Designing a minibinder against a 2Fe-2S ferredoxin from Alphaproteobacteria

Target sequence: MVRLRGHHLLCLLTFVGEGYTPAFTGNFRLIAARLSNGEAIEIVEGPDDICVPMLDRPEAHCRNTDIRDRDAWALAAIGERLGIALKAGSILNLDGQRLDALRAAFAAGLIRAACHECEWSGFCTRIARDGFEGTLVQS

Starting binder: SDAFDRIFDRGFRRMMDALRARAREKGKDDPGLLDDFRRIMRHARRHYRRHPDEYSEEDIYEALRQMHRMFWRMI

This is the structural model for those sequences.
């Protein structure tokens, strides 16, 4: 299973395979391929499989309460949209129907509380406005 | 660290100049477009300054190329 923290469920919707941290981006590309092949997600707290190349640094910064709050906001919003309860330990299968529903909700601004203060927020809005062209997680 | 800052800052300046010129050529004077890109790049710069022993100069050049390609496609 792919182990993901809450707010990374939002990031996967708009990921286009590029970034400024090559090891992080390369790892995320591999995870995107696994998710696109239908691999299930285990929801986790703290560092997840996307964070692996950043183990010594991002986890130290990402232990701040605002990051954990963003995870909880993402899980609540996504769970509400999908009609399921999501928490640490939950298993989530992102089939094409759920992926499309989350992308539609993302484009409508309905699940983006966790994107508050994200430096990528404007970029992700543009990806969604343009119909998620070039995104790597596909059904 | 200072060498990384010089490489990053020069590349960032050249990238933003090229992106601005492309936006003008396509008539896309979206006032927030370049600001969105700048915001991302400022966080990238902060990240590299906080992690100087984790990145080679080649890593910085590759990151700049990837970011430039990505932003270019959005214009």
């Amino acid at each position: 299973m792919v182990r993901l923290r809450g707010h990374h469920l939002l990031c996967l919707l708009t990921f286009v395979g590029e970034g400024y941290t090559p090891a992080f981006t390369g790892n995320f590309r591999l995870i995107a391929a696994r998710l696109s092949n239908g691999e299930a997600i285990e929801i986790v707290e703290g560092p997840d499989d996307i964070c692996v190349p950043m183990l010594d640094r991002p986890e130290a910064h990402c232990r701040n309460t605002d990051i954990r709050d963003r995870d909880a906001w993402a899980l609540a919003a996504i769970g509400e949209r999908l009609g399921i309860a999501l928490k640490a330990g939950s298993i989530l299968n992102l089939d094409g129907q759920r992926l499309d529903a989350l992308r539609a909700a993302f484009a409508a601004g309905l699940i983006r509380a966790a994107c508050h203060e994200c430096e990528w927020s404007g970029f992700c809005t543009r990806i969604a406005r343009d119909g998620f062209e070039g995104t790597l997680v596909q059904s | 660290s200072d060498a990384f800052d010089r490489i990053f800052d020069r590349g960032f300046r050249r990238m933003m100049d090229a992106l601005r010129a492309r936006a003008r050529e396509k008539g896309k004077d979206d006032p927030g477009l370049l600001d969105d890109f700048r915001r991302i790049m400022r966080h990238a710069r902060r990240h590299y300054r906080r992690h100087p022993d984790e990145y080679s100069e080649e890593d910085i050049y590759e990151a700049l190329r990837q970011m430039h390609r990505m932003f270019w496609r959005m214009i």

The structures and outcomes here are all computational: whether a swap strengthens, weakens or preserves binding is predicted, not measured.

What happens when the starting binder takes R10E in helix 1 and R50A in helix 2? The calculation favors the pair, and this design becomes the reference, the best so far, on which further swaps are made. Neither position touches the target steadily before or after, so contacts do not explain the gain.

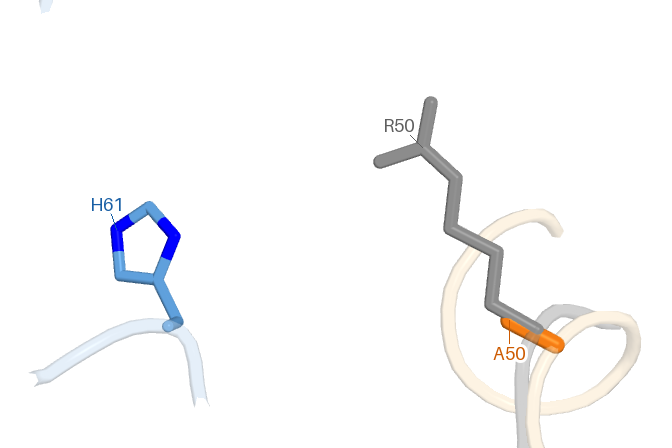
R50A is shown with target H61, with the old side chain gray, the new one orange and the target blue. Dashes in these pictures mark polar contacts in a single prediction; the text goes by what most predictions agree on, which may be fewer bonds.

How do E54A in a binder loop and M74F in helix 3 fare? They are favored and join the reference. A54 still touches target R57 but gives up a salt bridge to it. M74 lay against target F123 and R126, while F74 also reaches I127 and D130. The broad ring plausibly covers this helical patch better, though the two swaps share the credit.

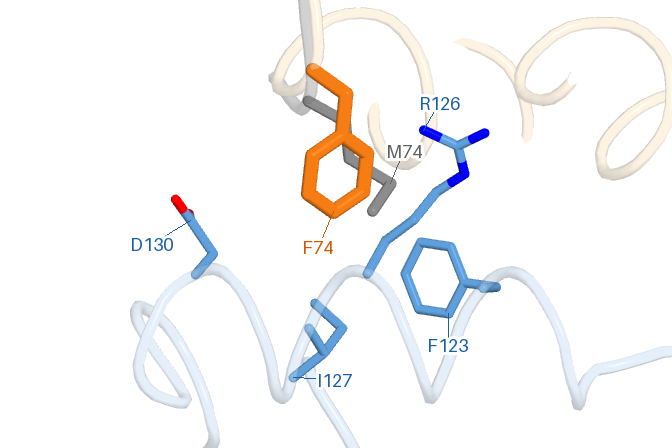
M74F is shown with target F123, R126, I127 and D130.

What about H43K in helix 2, with A63S and Q66R in helix 3? The calculation strongly disfavors them, and the reference stands. K43 adds a salt bridge to target E119, and S63 hydrogen-bonds to the backbone of target Y20. R66 pairs with target E18, but loses glutamine's hydrogen bonds to G19 and T25 and sits near the like-charged R29. Binder A44 and H47 also leave Y20, so the new salt bridges may come at the expense of fit.

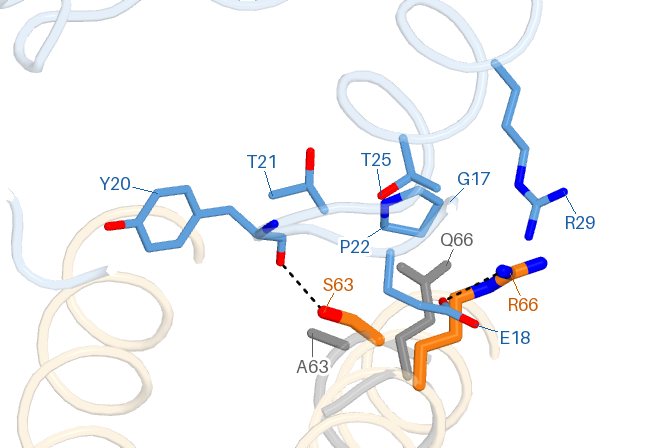
Q66R and A63S are shown with target E18, Y20, P22, T25 and R29.

Where do Y55Q and F74G lead? This step is heavily disfavored, and no reliable complex is predicted. Loop residue Y55 rested on target T21 and R57, hydrogen-bonding to the latter, while F74 covered the patch around target F123. Removing both rings probably strips two separate supports, and glycine may also loosen helix 3.

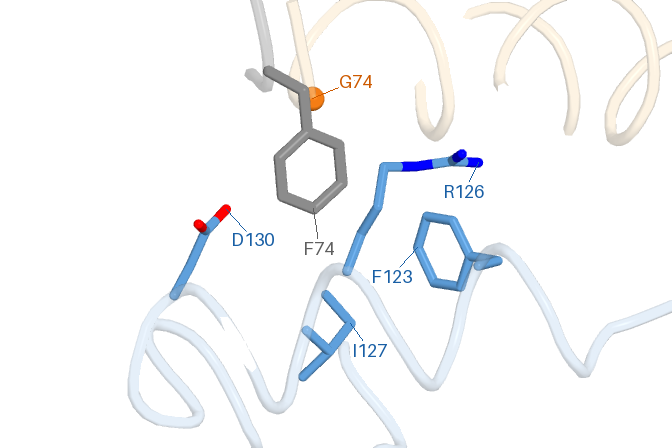
F74G is shown with target F123, R126, I127 and D130.

Suppose helix 2 takes L33D and I40F, alongside Q66R? The result is strongly disfavored, with no trustworthy binding arrangement. L33 lay against target R126, and I40 against target Y20, E119 and W120. Aspartate removes a nonpolar surface, phenylalanine may crowd its neighbors, and Q66's hydrogen bonds are at stake, but the effects cannot be separated.

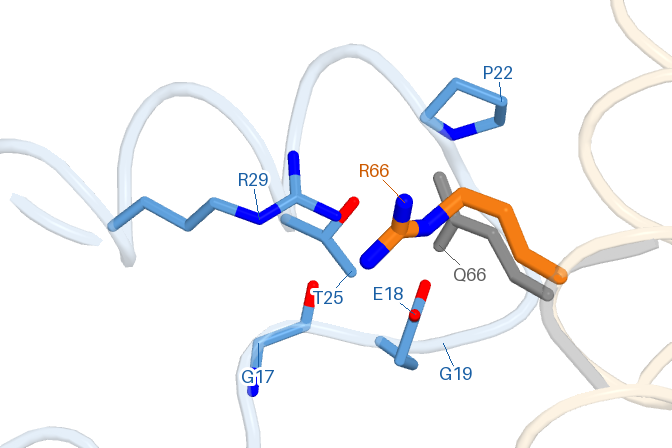
Q66R, laid onto the earlier design's pose, is shown with target E18, G19, T25 and R29.

How does the binder respond to A54E with Q66R? The calculation disfavors the pair. E54 recovers its salt bridge to target R57, but binder Y55 loses its hydrogen bond to that arginine and its contact with target T21. R66 bonds to the backbone of target G19 and Y20 and meets P22, yet lets go of E18 and T25. The new polar links apparently fail to repay those lost.

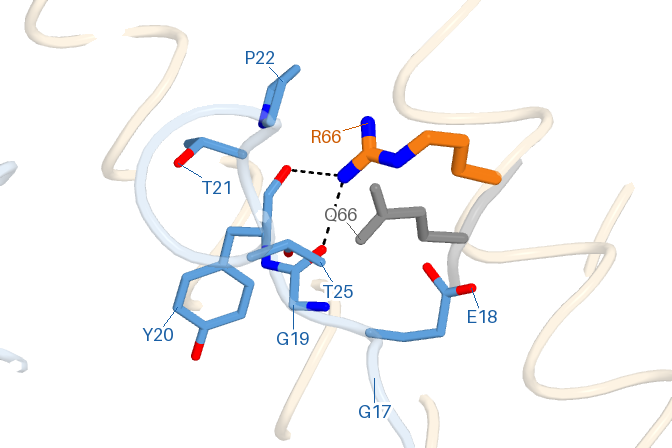
Q66R is shown with target E18, G19, Y20, P22 and T25.

What comes of I40M, F71L and F74Y together? They too are disfavored. M40 keeps target W120 and gains F123, but leaves Y20 and E119. L71, in helix 3, stays on target F123, and Y74 adds a hydrogen bond to target D130. Binder H51 and A54 meanwhile part from target R57, which suggests a less favorable seating overall.

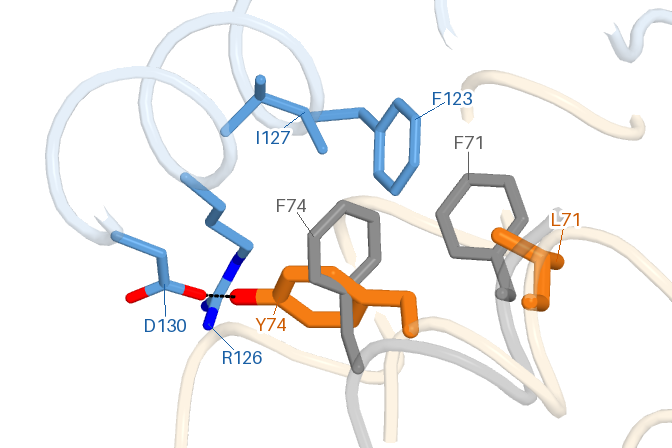
F74Y and F71L are shown with target F123, R126, I127 and D130, the old binder laid onto the new pose.

And A44V, Y55V and M70E? The calculation comes out strongly against this step and cannot place the binder with confidence. A44 sat against target Y20, where valine may be too bulky, and V55 cannot supply tyrosine's hydrogen bond. M70, in helix 3, touched target E18, W120 and F123, so glutamate would put a negative charge beside another acid and two aromatic rings.

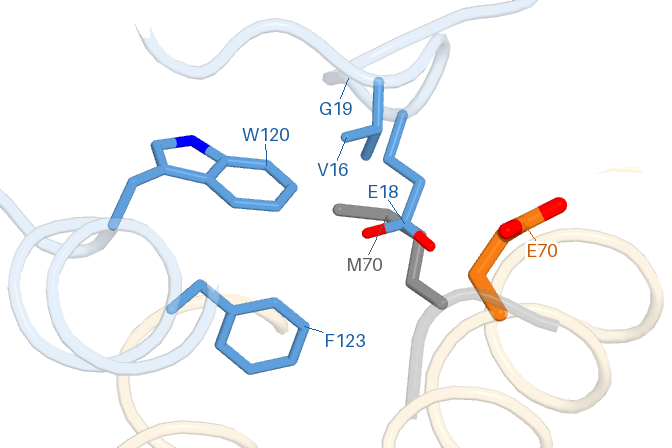
M70E is shown with target V16, E18, G19, W120 and F123.

What follows from E62L and F74Q, both in helix 3? This pair is disfavored. E62 touched target P22, whereas L62 finds no lasting partner. Q74 hydrogen-bonds to the backbone of target F123 and still touches R126, but no longer reaches I127 or D130. A polar link seems a poor exchange for the ring's coverage.

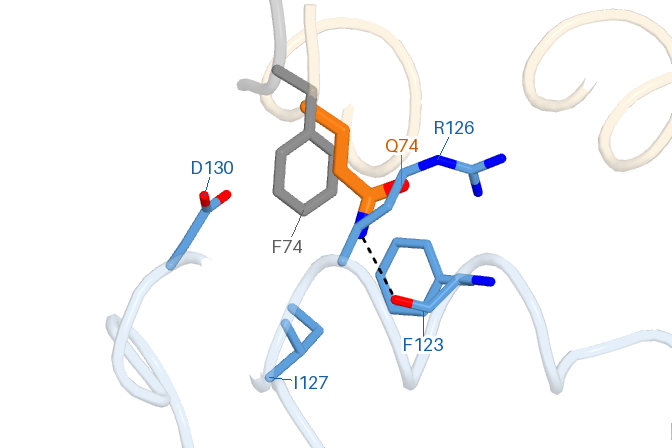
F74Q is shown with target F123, R126, I127 and D130.

How does H43K do in the company of A54L? Predicted binding falls sharply, leaving no dependable model of the complex. H43 rested on target E119, and A54 on target R57. Lysine looks like a natural partner for glutamate, yet both designs carrying K43 fare badly, although the larger leucine could also contribute here.

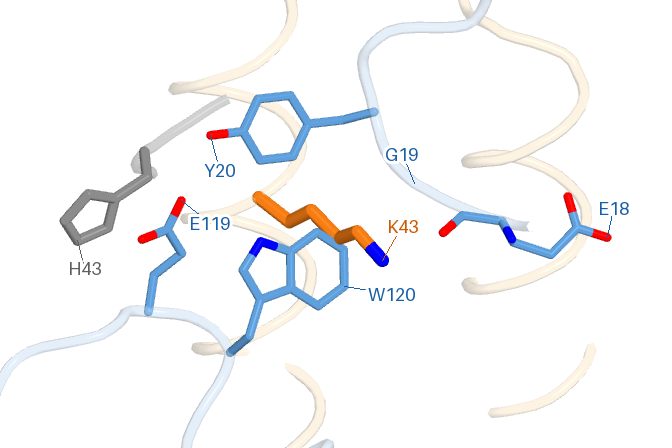
H43K, laid onto the earlier design's pose, is shown with target Y20, E119 and W120.

What is the effect of L33I with A63E? They are strongly disfavored, and the binder's placement becomes uncertain. Isoleucine reshapes the side chain that met target R126. The more drastic swap is A63E, which puts a longer, charged group where a methyl group met target Y20, making it the likelier culprit.

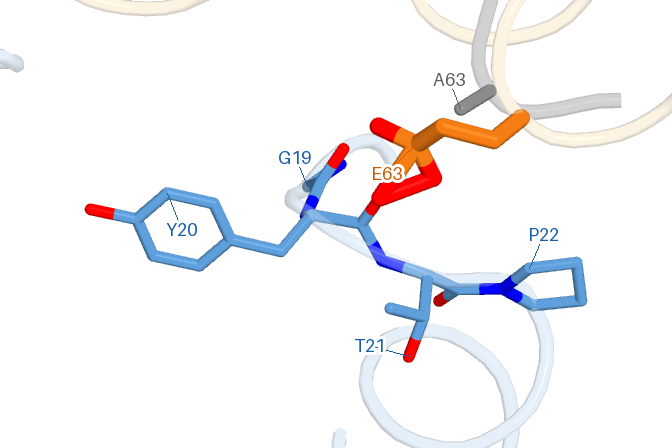
A63E is shown with target G19, Y20, T21 and P22.

Now consider D30Y in a binder loop, with F74W: how do they compare? The calculation prefers the reference. Y30 forfeits aspartate's salt bridge to target R126 and forms nothing steady instead. W74 keeps target F123 and I127 and reaches V16, but leaves R126 and D130, while binder F71 loses F123. Both swaps give up R126, which may explain the decline.

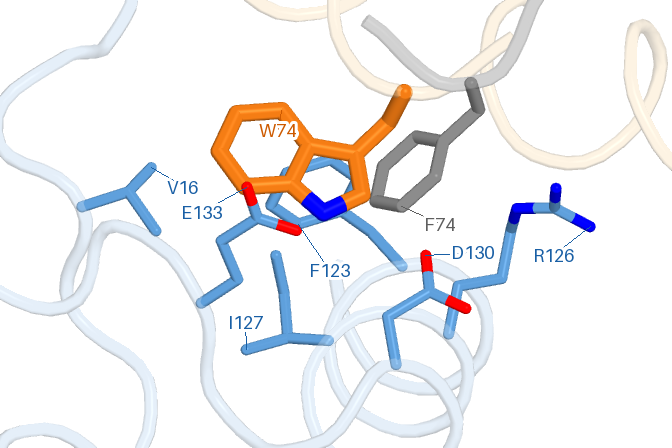
F74W is shown with target V16, F123, R126, I127, D130 and E133.

What do R39K, S56T and M67I bring? The calculation favors them, and all three enter the reference. K39, in helix 2, touches target E119 as arginine did, and loop position 56 stays clear of the target. In helix 3, I67 keeps target Y20 but drops methionine's contacts with G19 and W120, while binder H43 gains Y20. A snugger fit around that tyrosine is possible, but the contacts give no clear explanation.

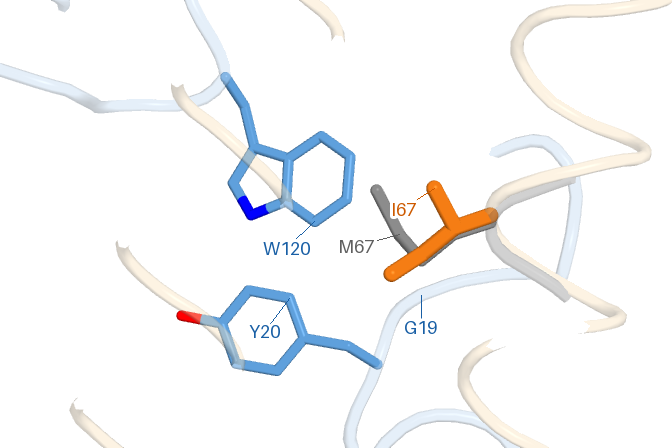
M67I is shown with target G19, Y20 and W120.

How are H43M and Y48F, both in helix 2, judged? They are disfavored. M43 keeps histidine's contacts with target Y20 and E119. F48 still leans on Y20 but lacks the hydroxyl that bonded to its backbone. That loss may matter, as may binder K39 leaving target E119 and binder Y55 leaving target T21.

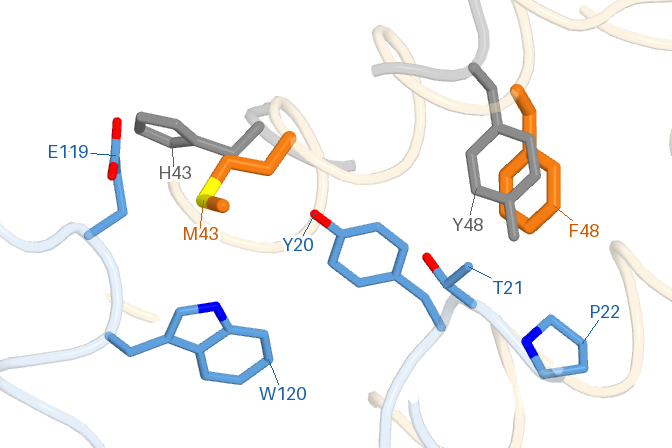
H43M and Y48F are shown with target Y20, T21, P22, E119 and W120.

What if the swaps are H43R and A63I? The step is disfavored by a wide margin. R43 forms a salt bridge with target E119 but leaves Y20, and I63 touches both Y20 and P22. Binder Y48, E62 and Q66 lose contacts with target Y20, P22 and T25, respectively, as though the larger side chain at 63 were pushing the surfaces apart.

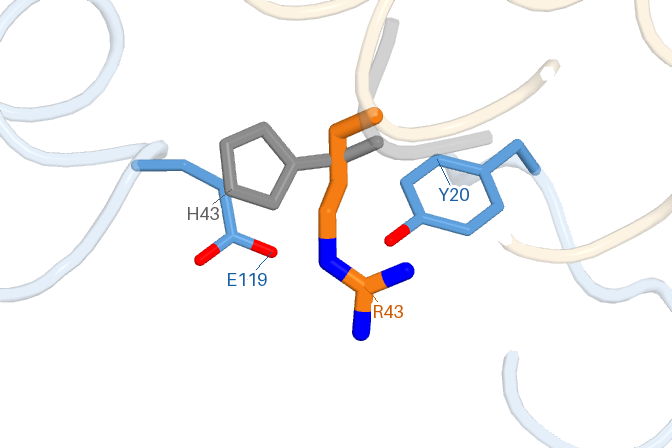
H43R is shown with target Y20 and E119.

How does A63S fare beside H47I in helix 2? The calculation is about neutral, and the reference is kept. I47 lies against target Y20 as histidine did. S63 gains a hydrogen bond to the Y20 backbone while binder Y48 loses its own, perhaps an even trade. Serine is thus tolerable here, which suggests that its companion swaps drove its earlier poor showing.

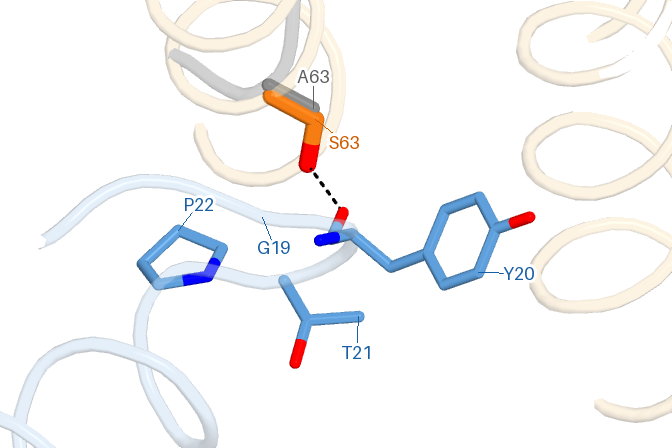
A63S is shown with target G19, Y20, T21 and P22.

What results from Y48F with A63Y? The calculation strongly disfavors the combination. Y63 touches target Y20, but F48 loses steady contact with the target, and binder H43, A44 and H47 all come away from Y20. The large ring at 63 probably displaces the group that cradled this tyrosine.

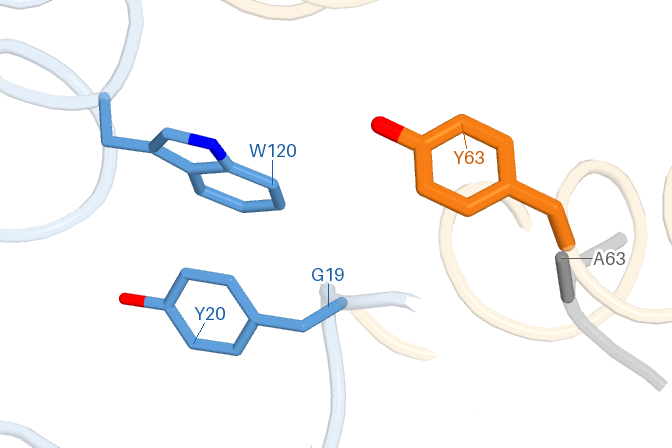
A63Y is shown with target G19, Y20 and W120.

What happens with D36T, A54W and Q66R? They are heavily disfavored, and no convincing complex emerges. D36, in helix 2, touched target G122 and formed a salt bridge with R126, which threonine cannot do. Tryptophan adds bulk where A54 only grazed target R57. Every design with R66 has lost ground, though that swap is never made alone.

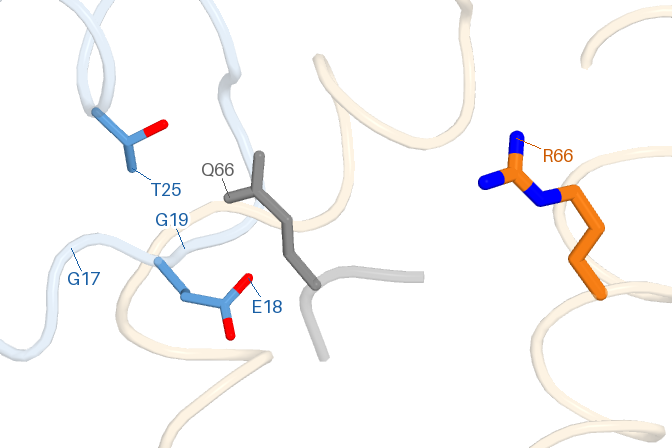
Q66R, laid onto the earlier design's pose, is shown with target G17, E18, G19 and T25.

The best design carries R10E, R39K, R50A, E54A, S56T, M67I and M74F. It has a confidently modelled interface and is strongly favored over the start.

Final binder: SDAFDRIFDEGFRRMMDALRARAREKGKDDPGLLDDFRKIMRHARRHYRAHPDAYTEEDIYEALRQIHRMFWRFI

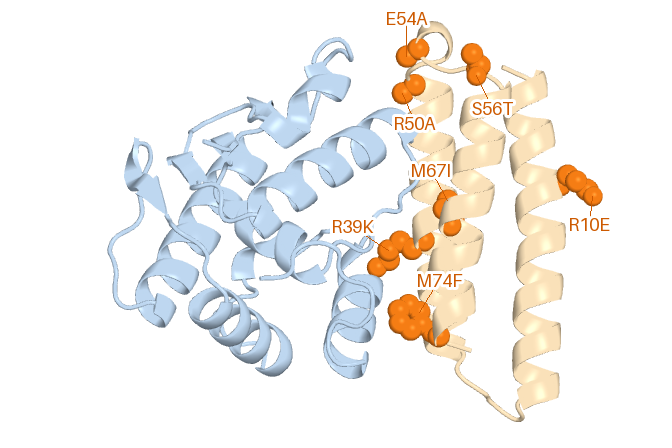
The final complex is shown with the target pale blue, the binder pale orange and side chains that differ from the start as orange spheres.

The predictions favor a close fit around target Y20, supplied by binder H43, A44, H47, Y48, A63 and I67. Position 63 does best small, as alanine or serine, and 48 as tyrosine. The target's W120 and F123 surface suits the nonpolar binder residues I40, M70, F71 and F74, with phenylalanine the best side chain tried at 74. Around these, favored designs keep binder D30 and D36 paired with target R126, L33 resting on it, Y55 against target R57, and Q66 hydrogen-bonded to target G19 and T25.

Since swaps always came in groups, the cautions are inferences: avoid bulk or charge at binder position 63, lysine or arginine at 43, arginine at 66, an acid at 70, and loss of the rings at 55 and 74. In these models, an extra salt bridge does not make up for disturbing the fit around the target's aromatic residues.